Editing a nanobody against a bacterial methyltransferase domain protein

The target is a methyltransferase domain-containing protein from bacteria, and the binder is a nanobody whose residues are numbered sequentially along the chain.

Target sequence: MTIKLDIGYIPCHPKIVDAMLTLAHLTEKDVLYDLGCGDGRIIIRAAQQYNVKGIGIDLDPQRIKQANINAKLAGVNRRVTFLCQNLFDTQISQATVVTLYLLPHLNLKLLPLLLKQLQPGSRIVSRDFDMGDWVASKIWHLQVEEEEVKLYYWVVR

Starting nanobody: QVQLQESGGGLVQAGGSLRLSCAASGRTFSILPMGWFRQAPGTEREFVAAINWSNGRTYYADSVKGRFTISIDKAKNTVYLQMNSLKPEDTAVYYCAALALDSSYYLVTYWGQGTQVTVSS

Every structure and every binding outcome described here was computed by a model; none was measured in a laboratory.

The first round made the edit M34L/A50L/L99R, which is predicted to weaken binding, so the starting design stayed the template. In the template, M34 in CDR1 lightly met the target's L73, A50 in CDR2 rested against the same leucine, and L99 in CDR3 lay on N70. The edited complex could not be placed reliably, so its new contacts are unknown. Swapping an oily leucine for a long, charged arginine may have hurt at 99, but the three changes were never separated.

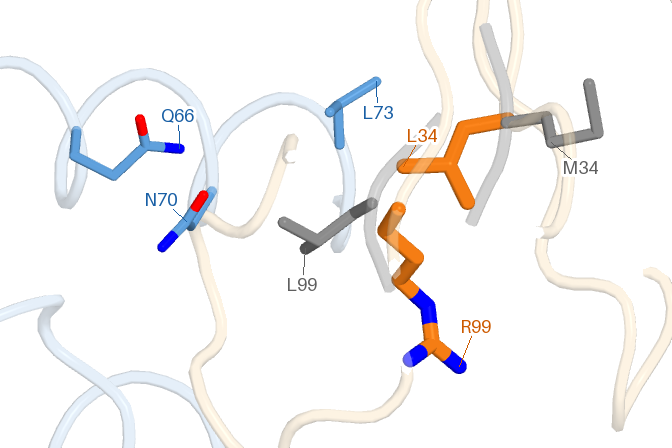
M34L and L99R in orange over the earlier side chains in gray, laid onto the earlier design's pose, with the target's Q66, N70 and L73 in blue. The close-ups each come from a single predicted structure, whose polar contacts are dashed; the description keeps to bonds found in a majority of the models.

The next round tried Y105W/Y106F/L107I, three neighbors in CDR3. Predicted affinity fell, and the template did not change. Y105 had hydrogen-bonded to the target's H13 and E145 and lain against H13 and P14, while its backbone bonded to R41. Y106 had covered Y9 and P11, and L107 had sat among D39, R41 and N70, with a backbone hydrogen bond to D39. The model gave no dependable view of the replacements. Tryptophan and phenylalanine both lack tyrosine's hydroxyl, a possible cost, though the blame cannot be divided among the three.

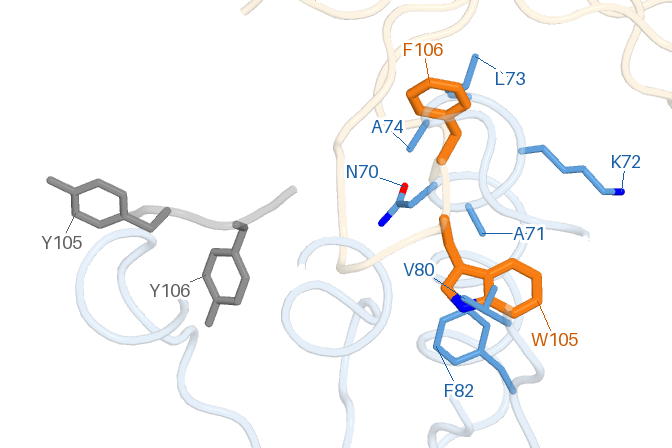
Y105W and Y106F laid onto the earlier design's pose, with target residues including N70, K72, L73 and F82.

Y106N came next, alone, and is predicted to strengthen binding; it was carried forward as the new template. The tyrosine had lain over the target's Y9 and P11. The asparagine made only light contact, with P11, D39 and R41. Fewer contacts with a better prediction looks odd, but a small polar side chain may simply sit more comfortably beside a charged pair than a large aromatic one.

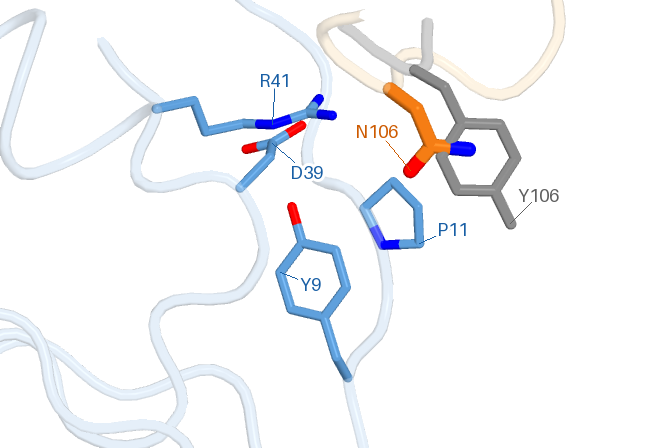
Y106N, with the target's Y9, P11, D39 and R41.

The following round tested A50G in CDR2. It is predicted to be tolerated, with binding about unchanged, and the template stayed as it was. A50 had touched the target's L73; glycine, having no side chain, kept no steady contact. Nearby, P33 and Y59 both gained contact with A74, while the backbone hydrogen bond from L107 to D39 disappeared. These gains and losses may roughly cancel.

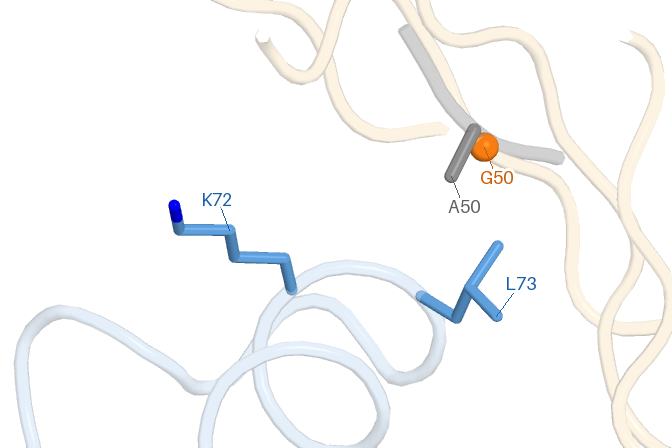
A50G, with the target's K72 and L73.

L101Q/Y105G/T109V, all in CDR3, is predicted to be severely damaging, and it was not kept. L101 had rested on the target's P14. Y105 had touched H13 and bonded to E145 and, through its backbone, to R41. T109 had hydrogen-bonded to Q66 and N70 while lying against I69. No trustworthy arrangement emerged for the edited trio. Glycine removes the whole tyrosine side chain and valine cannot hydrogen-bond through its own, so lost contacts are a plausible cause, without showing which edit mattered most.

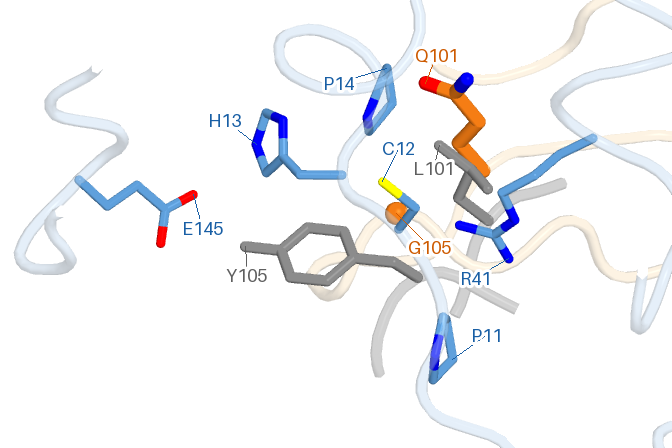
L101Q and Y105G, with the target's P11, C12, H13, P14, R41 and E145.

S104M, another single CDR3 edit, left predicted affinity about level, and the template was retained. S104 had only grazed the target's P11, and the methionine found no lasting contact of its own. The binder's framework residue F37 did pick up contact with I69. A position that contributes little before and after an edit would be expected to matter little.

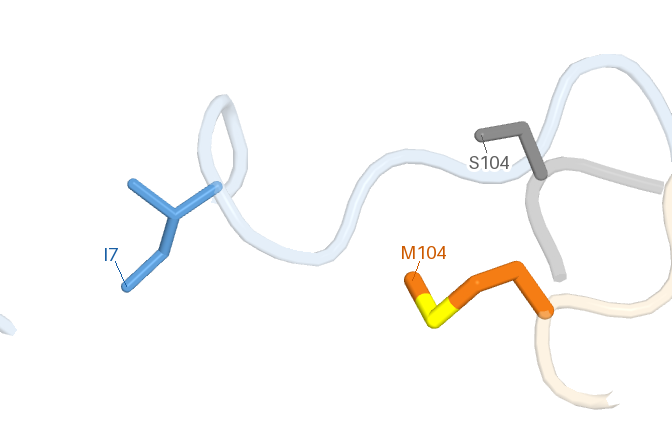
S104M, with the target's I7.

In the next round the edit was L99I/L101I/L107P, again within CDR3. Predicted affinity dropped steeply, and the template was unchanged. The three leucines had lain against N70, P14, and the D39, R41 and N70 group respectively, with L107 also using its backbone to bond to D39. Where the new side chains would settle could not be told. Proline is rigid and lacks the backbone hydrogen that most residues can offer, which may have disturbed the loop at 107, but the isoleucines could share the blame.

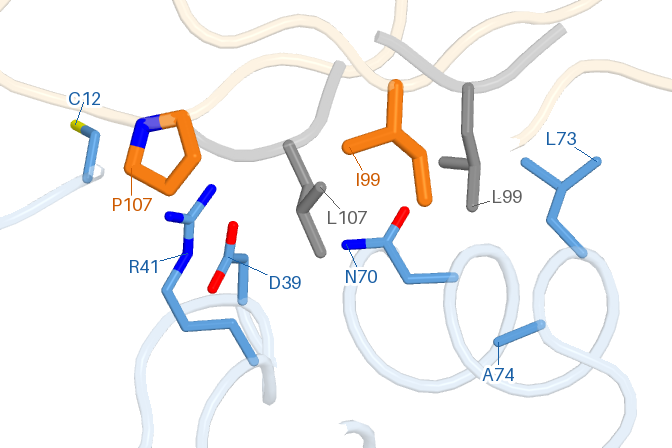
L99I and L107P, with target residues including C12, D39, R41, N70 and L73.

L107F is predicted to be advantageous, and it became the new template, alongside N106. The phenylalanine kept everything the leucine had: contact with the target's D39, R41 and N70, and the backbone hydrogen bond to D39. Around it, F37 gained I69, Y105 gained P14 and N106 gained P11, while L101 let go of P14. The larger aromatic ring may have helped these neighbors settle against the target.

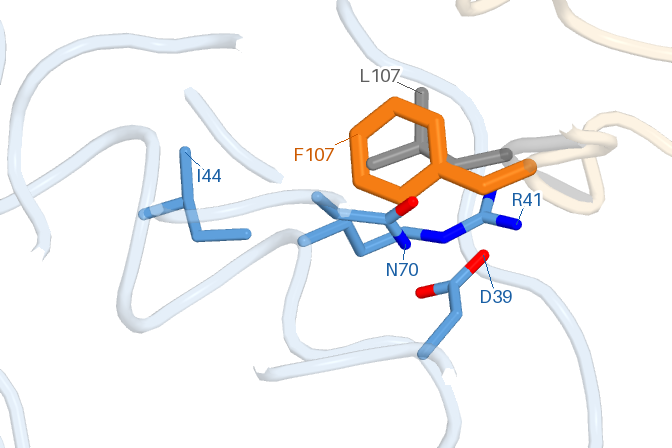
L107F, with the target's D39, R41, I44 and N70.

The next round made N106Y, restoring the original tyrosine beside the new F107. It is predicted to be strongly damaging and was dropped. N106 had been resting on the target's P11; with tyrosine there, the model could not settle on a binding arrangement. The result agrees with the earlier gain from Y106N, and suggests that a bulky aromatic is a poor fit at this position.

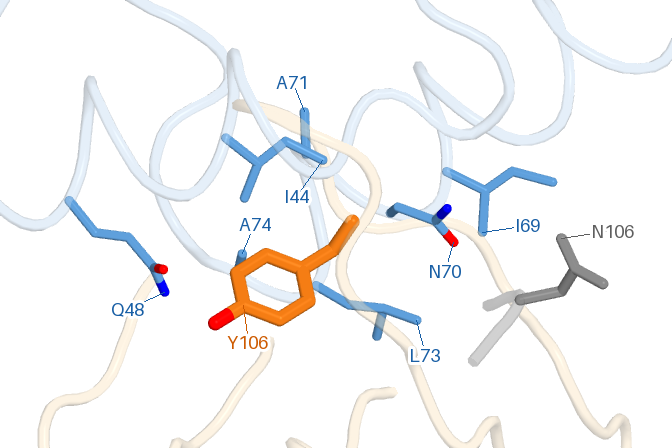
N106Y laid onto the earlier design's pose, with target residues including I44, Q48, I69, N70 and L73.

N106G addressed the same position from the other direction. Predicted affinity fell, and asparagine stayed in the template. Glycine gave up the contact with P11 and only brushed R41. F107 gained I44, but F37 lost K72, and Y105 lost its contacts with H13 and P14. Small size alone therefore does not seem to be enough; asparagine's polar side chain may also help.

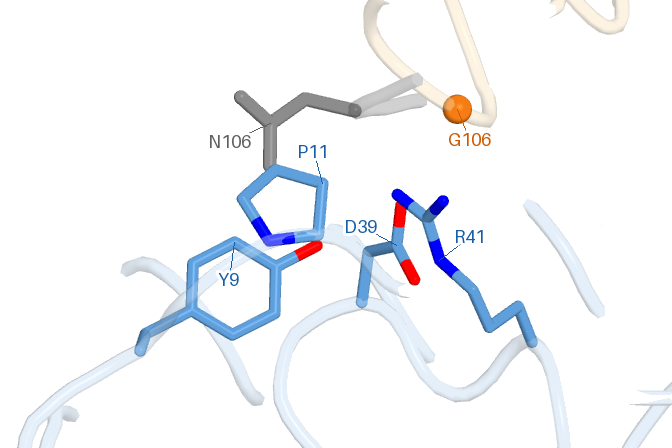
N106G, with the target's Y9, P11, D39 and R41.

Y105R/N106A/T109S followed in CDR3, and is predicted to weaken binding greatly; the template held. Y105 had bonded to the target's H13 and E145, N106 had touched P11, and T109 had hydrogen-bonded to Q66. The edited interface could not be resolved. Arginine would place a positive charge near the target's own R41, a plausible source of repulsion, but the other two edits may have contributed.

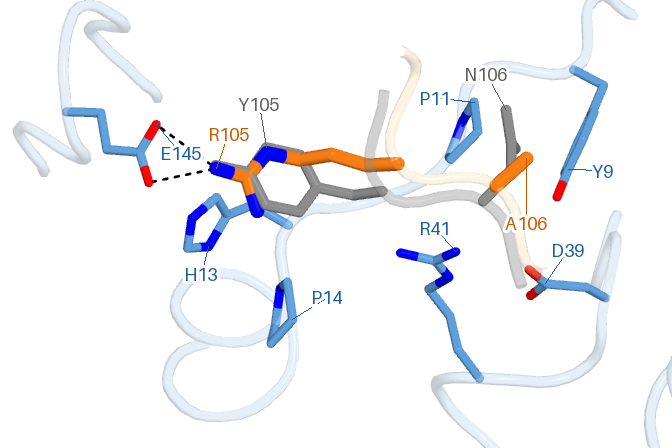
Y105R and N106A, with the target's Y9, P11, H13, P14, D39, R41 and E145.

Y105E then changed that tyrosine by itself. The predicted loss was again large, and the edit was rejected. The template's Y105 bonded to H13 and E145, lay against H13 and P14, and used its backbone to reach R41. No clear pose replaced this. Glutamate loses the aromatic ring and brings a negative charge toward the target's E145, so like charges may repel.

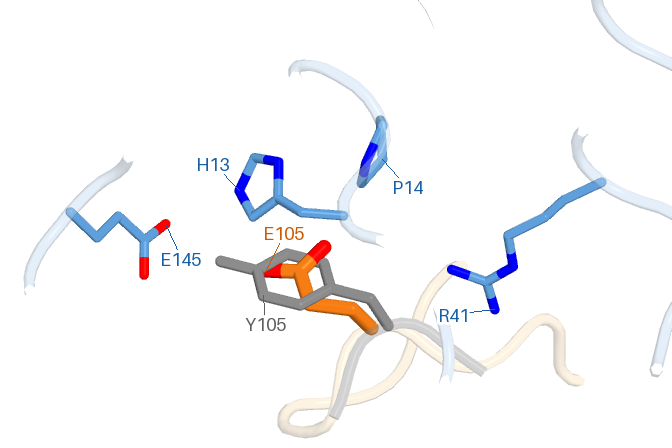
Y105E, with the target's H13, P14, R41 and E145.

T109S, made alone, is predicted to weaken binding, so T109 stayed. Serine kept the hydrogen bond to the target's Q66, and the listed contacts do not explain the loss. One possibility is that threonine's extra methyl group, which serine lacks, helps fill this spot.

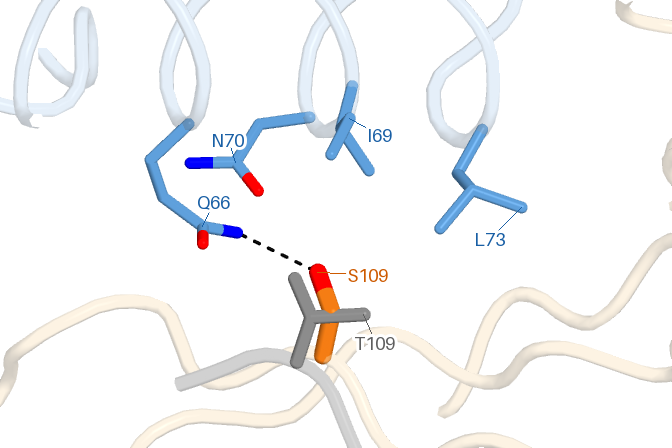
T109S, with the target's Q66, I69, N70 and L73.

The next edit was G35I/L99M/Y105F, spanning CDR1 and CDR3. Predicted affinity fell sharply, and the template was kept. G35 had lightly met the target's L73, L99 had lain on N70 and L73, and Y105 had made its usual bonds to H13 and E145. The new contacts could not be read. Phenylalanine keeps the ring but not the hydroxyl, so losing those bonds may have hurt, although the trio leaves this unproven.

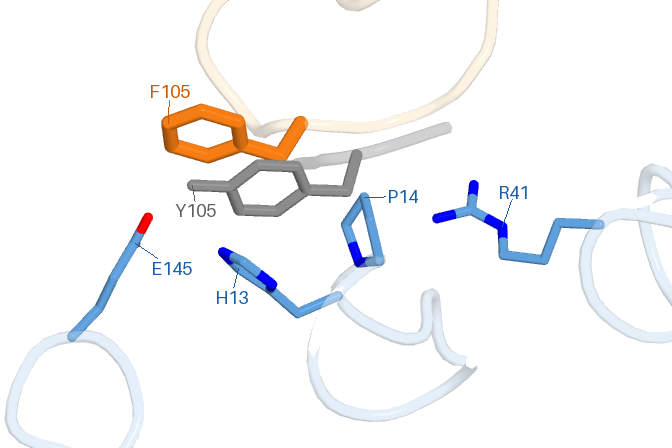
Y105F laid onto the earlier design's pose, with the target's H13, P14, R41 and E145.

L99Y tested position 99 on its own. It is predicted to be highly damaging and was not carried forward. The leucine had sat against the target's N70 and L73; the tyrosine produced no dependable placement. Its greater bulk may not fit where leucine does.

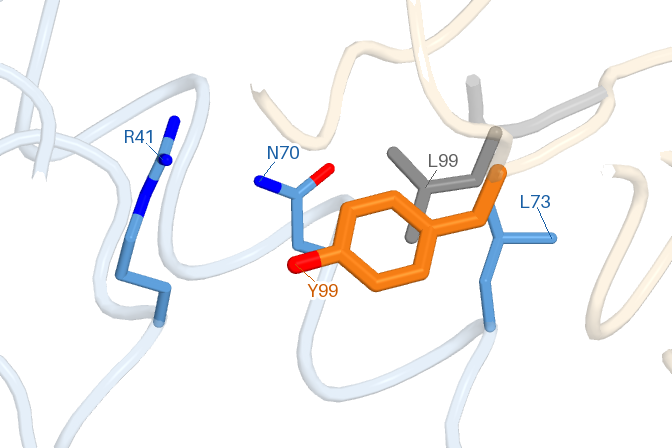
L99Y, with the target's R41, N70 and L73.

P33N/A50G/F107L combined two CDR1 and CDR2 edits with a return to leucine at 107. It is predicted to strengthen binding by a large margin, and it became the template. P33 had only lightly met the target's L73; N33 lay against it and its side chain hydrogen-bonded to the L73 backbone. Y59 gained a similar bond to that backbone, plus contact with L73 and A74. In exchange, G50 lost its hold on L73, L107 lost N70 and the backbone bond to D39, and F37 lost I69. Without P33N, this is the same protein as the earlier A50G variant, which had only matched its template. That indirect comparison points to N33, whose polar side chain can bond where proline's cannot.

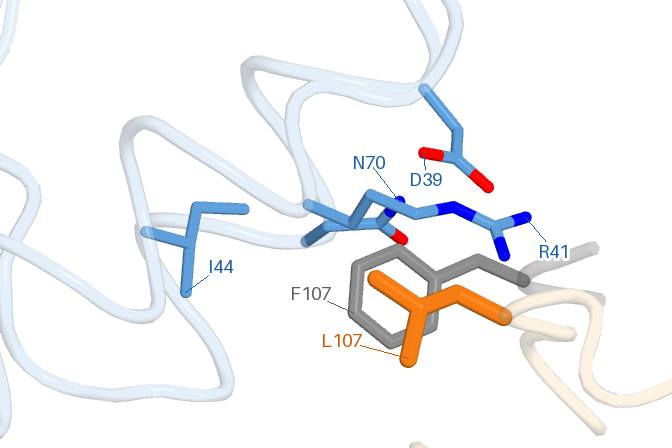
F107L, with the target's D39, R41, I44 and N70.

That last design is the best overall, predicted to bind far more strongly than the start. It carries P33N, A50G and Y106N, with the original leucine at 107. The model is moderately confident in its interface.

Final nanobody: QVQLQESGGGLVQAGGSLRLSCAASGRTFSILNMGWFRQAPGTEREFVAGINWSNGRTYYADSVKGRFTISIDKAKNTVYLQMNSLKPEDTAVYYCAALALDSSYNLVTYWGQGTQVTVSS

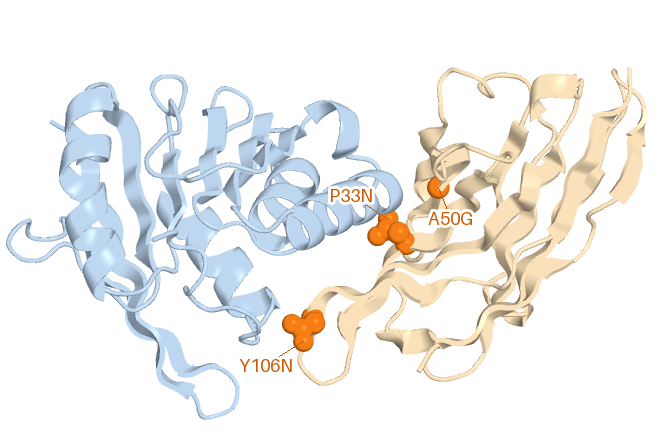
The whole final complex, with the target in pale blue, the binder in pale orange, and the side chains that differ from the start as orange spheres.

The predictions favor a binder that joins oily contact to well-placed hydrogen bonds. Around the target's L73, position 33 wants a side chain that can bond to the backbone, as asparagine does, with Y59 alongside; position 50 tolerates glycine. Position 99 favors leucine: tyrosine failed alone, while arginine, isoleucine and methionine failed only in combinations.

At the target's H13, P14, R41 and E145, tyrosine at 105 looks central. Glutamate there was heavily penalized by itself, and every other replacement came in a losing group. Position 106, near P11, D39 and R41, favors a small polar asparagine over bulky tyrosine or bare glycine. Position 107 accepts leucine or phenylalanine; phenylalanine helped once, yet the best design has leucine, so the choice may depend on its surroundings. Threonine at 109, bonding to Q66, is favored over serine.

One loose end remains: in the final model, the binder's D62 forms a salt bridge with the target's R78, but K65 brings a like charge close to that same arginine. No edit tested either residue.